# Mutating a nanobody against a HicB-like antitoxin

The target is a protein from Dehalococcoides mccartyi that contains a HicB-like antitoxin domain.

Target sequence: METISKNLDYYMGLPYTVVIEPDEDNDGGTYYVARALELTGCIGDGDTPEEALESLAIHKRMWIESQLADGASIPEPQQKFNDYTKLIA

Its site combines a helical face (E51, E54, S55, I58, H59, M62), strands (D23, D25, Y31, V33, R35, I43 to G46) and the loop residues N26 and D47. The binder is a 121-residue nanobody, numbered sequentially along its chain, and every mutation is made in it.

Starting nanobody: QVQLQESGGGLVQAGGSLRLSCAASGTTLSDLRSGWYRQAPGKEREFVAAINIFGSINYADSVKGRFTISRDNAKNTVYLQMNSLKPEDTAVYYCAVSFLNHPSGDDPDYWGQGTQVTVSS

Predicted starting complex, target first:
């Protein structure tokens, strides 16, 4: 049944997979990139893992808002595992 | 949709000053790295200055000490104060924003239309 409203708050509450990896800038310095794996192109970065996560959270909101405004579909975390999370979300 | 509108360009004598403004709509600048690039005729577009979401500021070496970037979150506007202008600063200046904060290797995600700055000898 596809009658459930899937707005910004719905997607922000989903358990997307987040990974943080170090990367090297052009000057040889280290920074951190955080990615929401199910959301292609949705990344944040910072000089620490904590900044990268904060950047990711801001940009995840913006990424989802943009997709909703465009009427684009938004991937959800692994649907097979999400059967248990329907009662939580 | 994100829109960036530059203003404040013009003709100025060497040694003079200009302040560029970039007003944003469709986004909140405090959530983005925002900055300025410029392109002189026959040259590639080059980085000038940026301020990231955490307040960190970077300048190109050629403008350090002469240009100052700032952001007014209440007006959703980023500024470039350009002092001690030289003929070499003549270019179209572009406002640009990025989701990513680190300057390394990034193309900005959105660009303004550009504003002409001409510095006469």
């Amino acid at each position: 049944m596809e009658t459930i409203s899937k707005n910004l708050d719905y997607y922000m509450g989903l358990p997307y997979t987040v990974v943080i990896e170090p990367d090297e800038d052009n000057d040889g310095g280290t920074y951190y990139v955080a990615r929401a794996l199910e959301l292609t192109g949705c990344i944040g970065d910072g000089d620490t893992p904590e900044e990268a996560l904060e950047s990711l959270a801001i940009h995840k909101r913006m990424w989802i808002e943009s997709q909703l405004a465009d009427g684009a579909s938004i991937p959800e975390p692994q649907q097979k595992f999400n059967d248990y999370t329907k009662l939580i979300a | 949709q994100v829109q960036l509108q530059e203003s404040g360009g013009g003709l100025v004598q060497a040694g003079g000053s200009l302040r560029l403004s970039c007003a944003a709509s469709g986004t909140t600048l405090s959530d983005l790295r925002s900055g300025w690039y410029r392109q002189a005729p026959g040259k590639e577009r080059e980085f000038v200055a940026a301020i990231n979401i955490f307040g960190s500021i970077n300048y190109a070496d050629s403008v350090k000490g002469r240009f100052t970037i700032s952001r007014d979150n209440a007006k959703n506007t980023v500024y470039l104060q350009m002092n001690s202008l030289k003929p070499e600063d003549t270019a179209v200046y572009y406002c640009a924003v990025s989701f990513l904060n680190h300057p390394s290797g990034d193309d900005p995600d959105y660009w303004g239309q550009g504003t002409q700055v001409t510095v006469s000898s």

All structures and binding changes here are computational predictions, not observations. Each design is built on and compared with the current lead, initially the starting nanobody.

## Design 1: D31->F

Problem: Binder D31, in CDR1, rests against target I58. What does phenylalanine do here?

Solution: It is predicted to bind worse. No reliable bound arrangement emerges, so contacts cannot explain the loss.

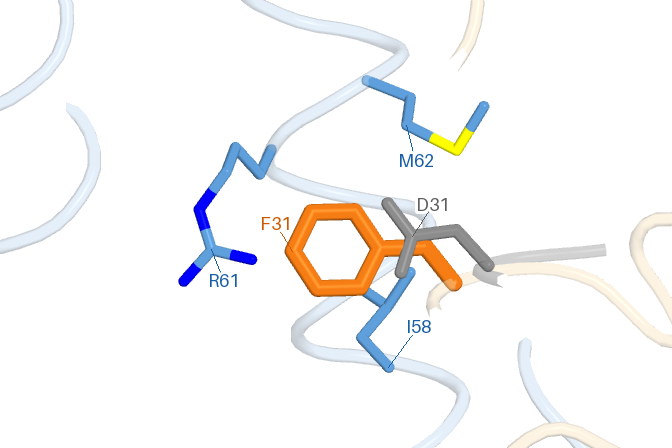
D31->F near target I58, R61 and M62, with the old side chain gray, the new one orange and target residues blue. These views use one predicted model apiece and draw its polar contacts as dashes; a bond that most other predictions lack is treated as absent in the text.

## Design 2: S104->D

Problem: Binder S104, in CDR3, only grazes target N26. How does aspartate compare?

Solution: The modelled interaction gets stronger, and this becomes the current lead. D104 lies against target D25 and N26 and hydrogen-bonds to N26's side chain and backbone. Those bonds probably outweigh repulsion from D25.

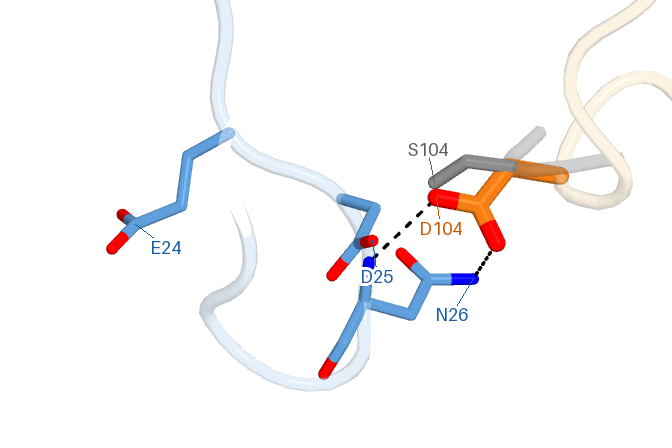
S104->D beside target E24, D25 and N26.

## Design 3: D104->L

Problem: Binder D104 hydrogen-bonds to target N26, near the negative D25. What follows from a swap to leucine?

Solution: The complex is predicted to be greatly destabilized. L104 merely brushes N26, and binder N101 and H102 lose hydrogen bonds to target S55 and D25, respectively. A nonpolar side chain seems ill suited to this polar edge.

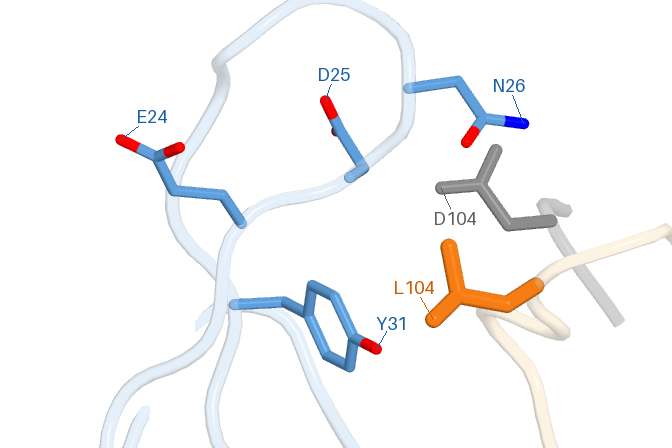
D104->L with target D25, N26 and Y31.

## Design 4: L32->I and L100->N

Problem: Binder L32 (CDR1) contacts target M62, while L100 (CDR3) covers target I43 and D45. How do isoleucine and asparagine fare together?

Solution: The pair is predicted to bind much worse, with no dependable placement on the target. Either mutation could disturb nonpolar packing, but their effects cannot be separated.

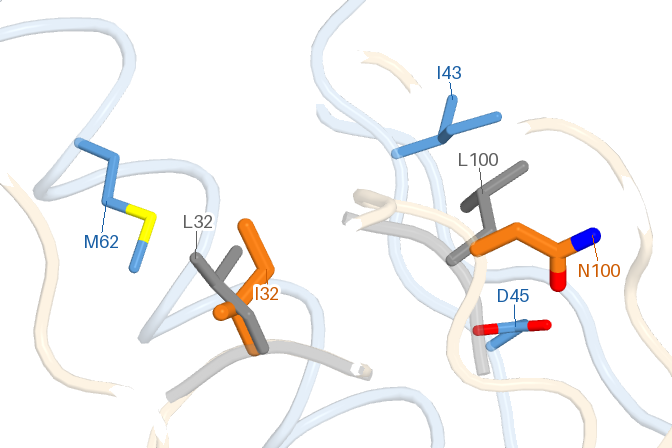
L32->I and L100->N, overlaid on the earlier design's pose, with target I43, D45 and M62.

## Design 5: L32->F

Problem: Binder L32 leans on target M62. What changes with an aromatic ring?

Solution: Predicted binding is essentially unchanged, and the current lead stays. F32 also meets M62, whose flexible, nonpolar side chain can apparently accommodate either partner.

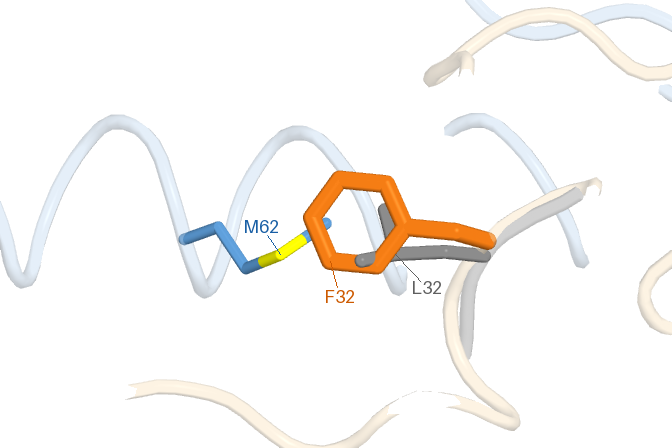
L32->F next to target M62.

## Design 6: F54->H

Problem: Binder F54, in CDR2, lies along target E51 and E54. How does histidine behave there?

Solution: The modelled interaction gets much weaker, and the binding geometry is uncertain. Phenylalanine may cover the glutamates' carbon stems better than a smaller, polar ring can.

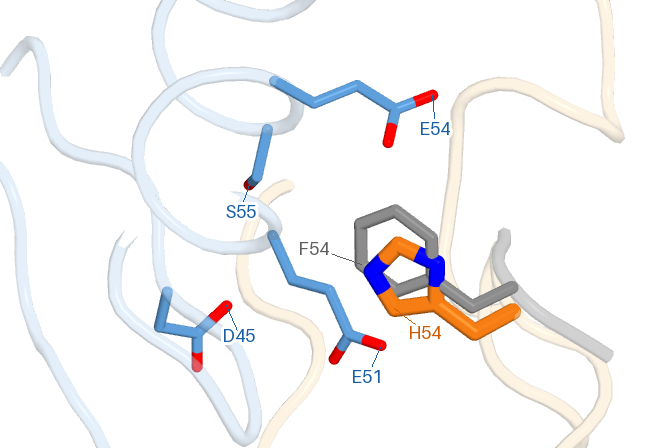
F54->H with target D45, E51, E54 and S55.

## Design 7: D31->Y

Problem: Binder D31 touches target I58. What is the effect of tyrosine?

Solution: Much worse binding is predicted. Y31 still reaches I58, but binder N101 loses hydrogen bonds to target D45 and S55. Given the phenylalanine result, a bulky ring here may shift how the nanobody sits.

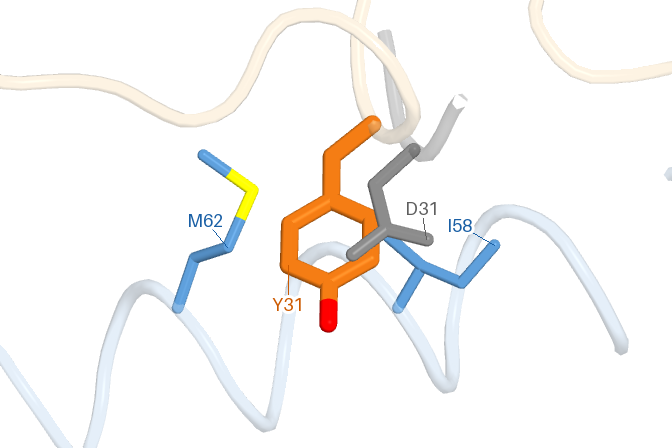
D31->Y near target I58 and M62.

## Design 8: L100->Q and D104->Q

Problem: Binder L100 sits on target I43 and D45, and binder D104 bonds to target N26. What do two glutamines do?

Solution: They are predicted to destabilize the complex sharply. Q100 hardly reaches D45, and Q104 contacts target D25 and Y31 without bonding to N26. Binder N101 loses two hydrogen bonds' worth of pairing with D45, though binder H102 gains a bond to target D47. Either mutation could be responsible.

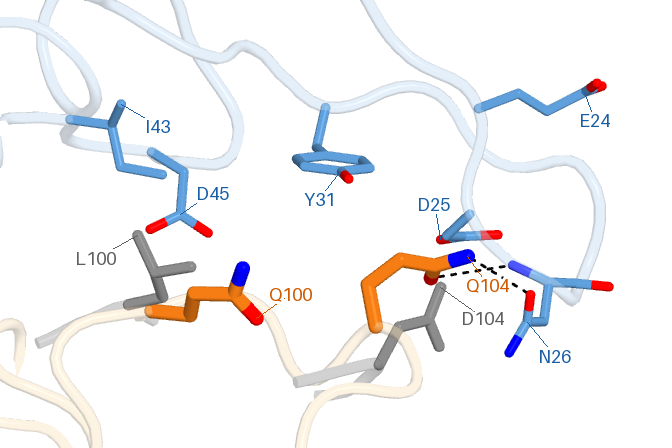
L100->Q and D104->Q with target D25, N26, Y31, I43 and D45.

## Design 9: H102->R

Problem: Binder H102, in CDR3, lies against target D25 and Y31, bonding to D25 and, through its own backbone, to target D45. How does arginine compare?

Solution: The modelled interaction weakens. R102 keeps the D45 bond and Y31 contact, adding a hydrogen bond to Y31 and a salt bridge with target D23. It gives up D25, which may cost more than those additions return.

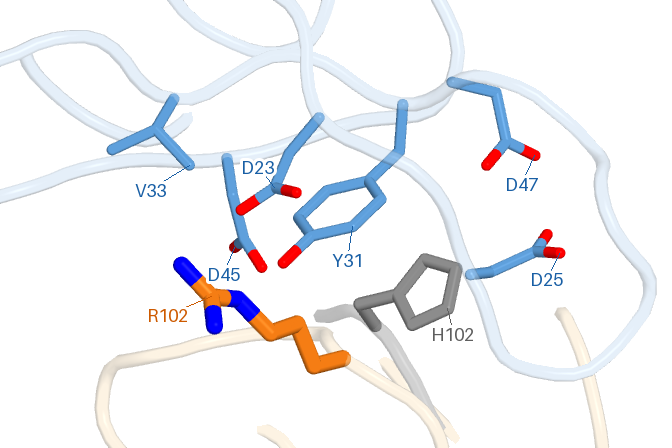
H102->R among target D23, D25, Y31 and D45.

## Design 10: L32->G

Problem: Binder L32 meets target M62. What happens without its side chain?

Solution: The design is predicted to bind far worse and has no trustworthy docked structure. Glycine probably leaves M62 uncovered and may loosen CDR1.

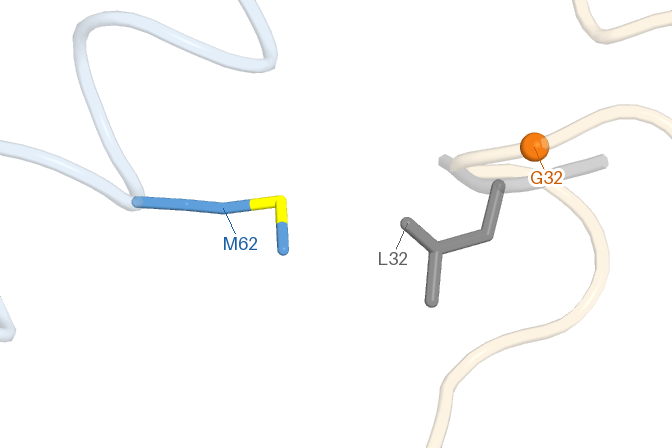
L32->G beside target M62.

## Design 11: D104->S and G105->Y

Problem: Binder D104 bonds to target N26, while its CDR3 neighbor G105 has no lasting target contact. What do serine and tyrosine bring?

Solution: They are predicted to stabilize the complex, giving a new current lead. S104 only skims target D25, N26 and Y31, while Y105 settles against target Y31 and D45. With S104 restored, tyrosine is the sole difference from the start, so its added packing likely explains the gain.

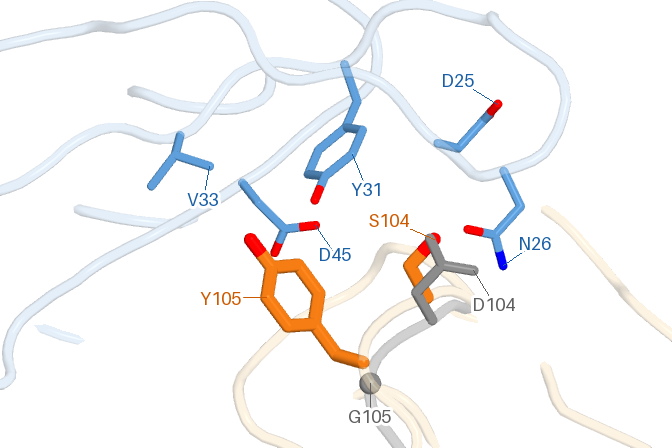
D104->S and G105->Y with target D25, N26, Y31 and D45.

## Design 12: Y105->R

Problem: Binder Y105 rests on target Y31 and D45. What does arginine do in its place?

Solution: It is predicted to bind better and becomes the current lead. R105 forms a salt bridge with target D23 and both contacts and hydrogen-bonds to Y31, which binder S104 now also rests against. These gains apparently outweigh the positive target R35 nearby and the loss of bonds from binder N101 to D45's backbone and binder H102 to target D25.

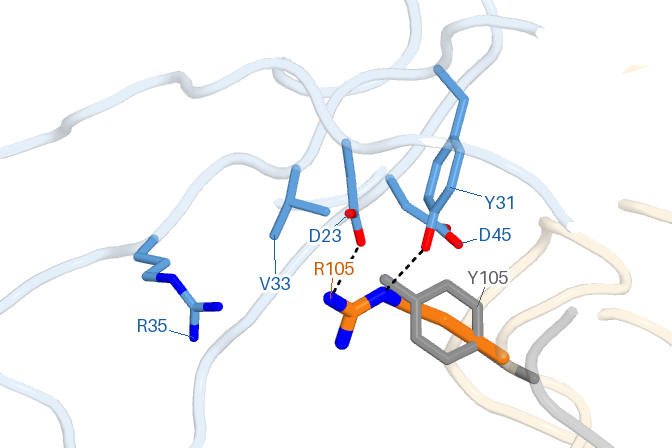
Y105->R among target D23, Y31, R35 and D45.

## Design 13: F99->W

Problem: Binder F99, in CDR3, fits against target H59 and M62. How does tryptophan fare?

Solution: Predicted binding is worse. W99 keeps both partners, and binder D31 gains contact with M62, so the contacts leave the loss unexplained.

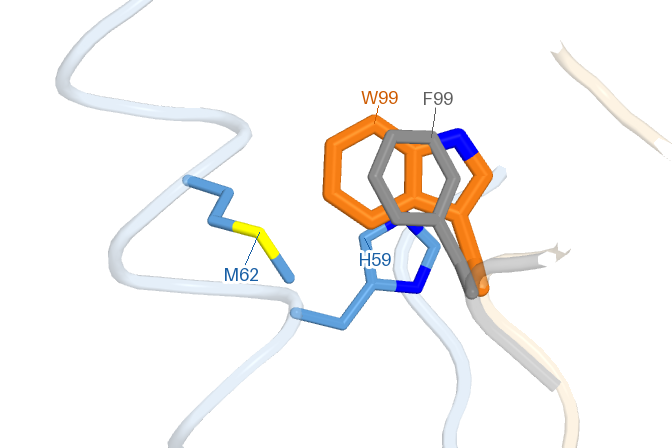
F99->W against target H59 and M62.

## Design 14: F54->R and R105->G

Problem: Binder F54 covers target E51 and E54, while binder R105 engages target D23 and Y31. What results from arginine at 54 and glycine at 105?

Solution: The modelled interaction becomes far weaker, with no convincing bound structure. Both the ring and the salt-bridging side chain are gone, so neither mutation can be blamed alone.

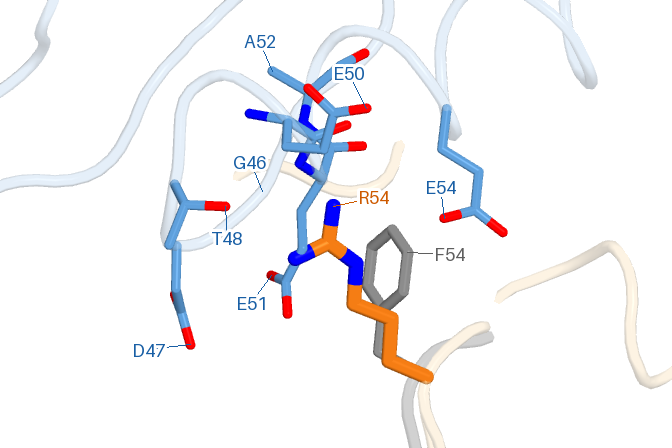
F54->R, overlaid on the earlier design's pose, near target D47, E50, E51 and E54.

## Design 15: N101->D and S104->Y

Problem: Binder N101, in CDR3, hydrogen-bonds to target D45 and S55. Binder S104 now bonds to target N26 and touches target D25 and Y31. What do aspartate and tyrosine change?

Solution: A large destabilization is predicted. D101 retains only its backbone bond to D45 and places a negative charge beside it, while Y104 touches N26 without bonding. Both mutations plausibly contribute, and new contacts from binder D31 and F99 to the target helix do not compensate.

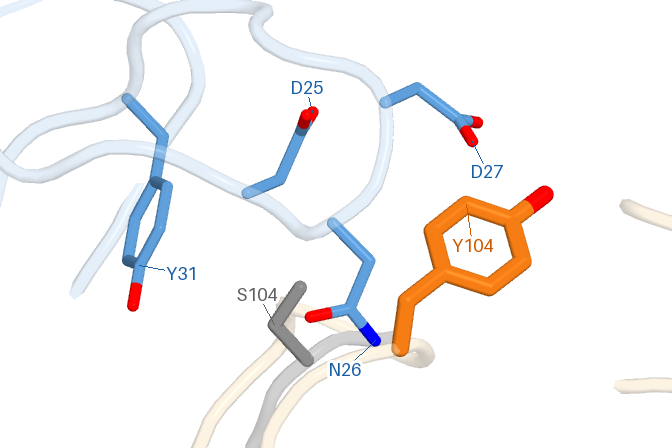
S104->Y with target D25, N26, D27 and Y31.

## Design 16: F54->M

Problem: Binder F54 lies across target E51 and E54. How does methionine compare?

Solution: It is predicted to bind much worse, and its placement is unresolved. Since histidine also fares poorly, the position may need a ring that is both flat and nonpolar.

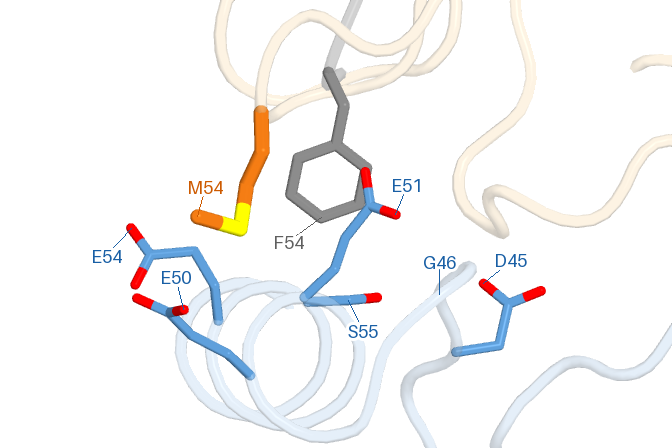
F54->M near target E51, E54 and S55.

## Design 17: L100->N and R105->W

Problem: Binder L100 spans target I43, G44 and D45, and binder R105 pairs with target D23 and Y31. What do asparagine and tryptophan do?

Solution: Together they greatly weaken the modelled interaction. N100 scarcely meets I43 and D45. W105 bonds to Y31 and contacts Y31 and I43, but cannot form the salt bridge. Binder N101 also loses a bond to D45, and binder S104 leaves Y31. The cost may come from either mutation.

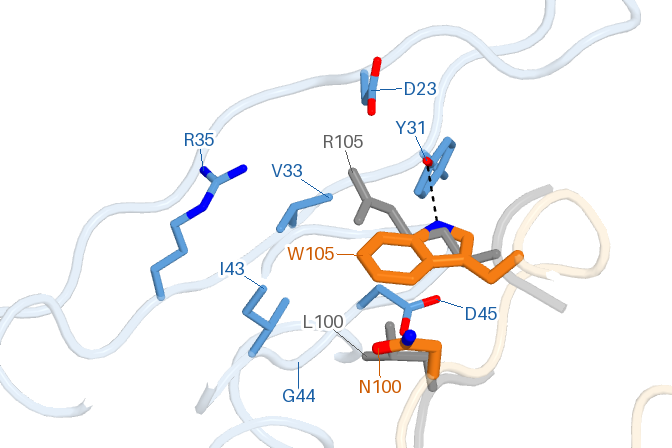
L100->N and R105->W with target D23, Y31, I43 and D45.

## Design 18: L32->Q

Problem: Binder L32 sits against target M62. What is the effect of glutamine?

Solution: The complex is predicted to be much less stable, and no clear binding mode appears. Alongside the glycine and phenylalanine results, this suggests M62 needs a sizeable nonpolar partner.

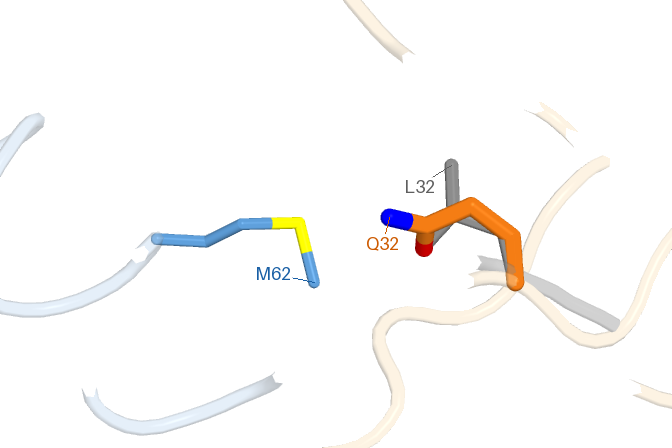
L32->Q, overlaid on the earlier design's pose, beside target M62.

## What this target wants from a binder

The best design overall is Design 12. It differs from the start only by G105->R, is predicted to bind far better, and has a confidently modelled interface.

Final nanobody: QVQLQESGGGLVQAGGSLRLSCAASGTTLSDLRSGWYRQAPGKEREFVAAINIFGSINYADSVKGRFTISRDNAKNTVYLQMNSLKPEDTAVYYCAVSFLNHPSRDDPDYWGQGTQVTVSS

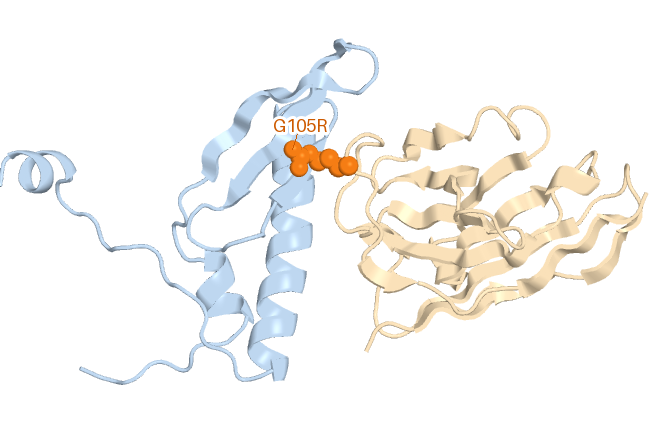
The whole final complex, with the target pale blue, the binder pale orange and the side chain from G105->R as orange spheres.

Along the helix, the predictions favor nonpolar binder side chains of particular shapes: leucine or phenylalanine at 32 for target M62, phenylalanine at 54 for target E51 and E54, and phenylalanine at 99 for target H59 and M62. Binder I53 contacts target S55 but is untested.

On the strands, they favor arginine at binder position 105, reaching target D23 and Y31, and histidine at 102, against target D25 and Y31. A short polar residue at 104, serine or aspartate, suits target N26. Binder L100 covers target I43 to D45, and binder N101 bonds to target D45 and S55. Both look worth keeping, though they are only changed alongside other positions.

The predictions argue against phenylalanine or tyrosine at binder position 31, glycine or glutamine at 32, histidine or methionine at 54, tryptophan at 99, arginine at 102 and leucine at 104. Although the site is acidic, positive charge is favored only selectively: the same salt bridge to target D23 accompanies a predicted gain from position 105 and a predicted loss from 102.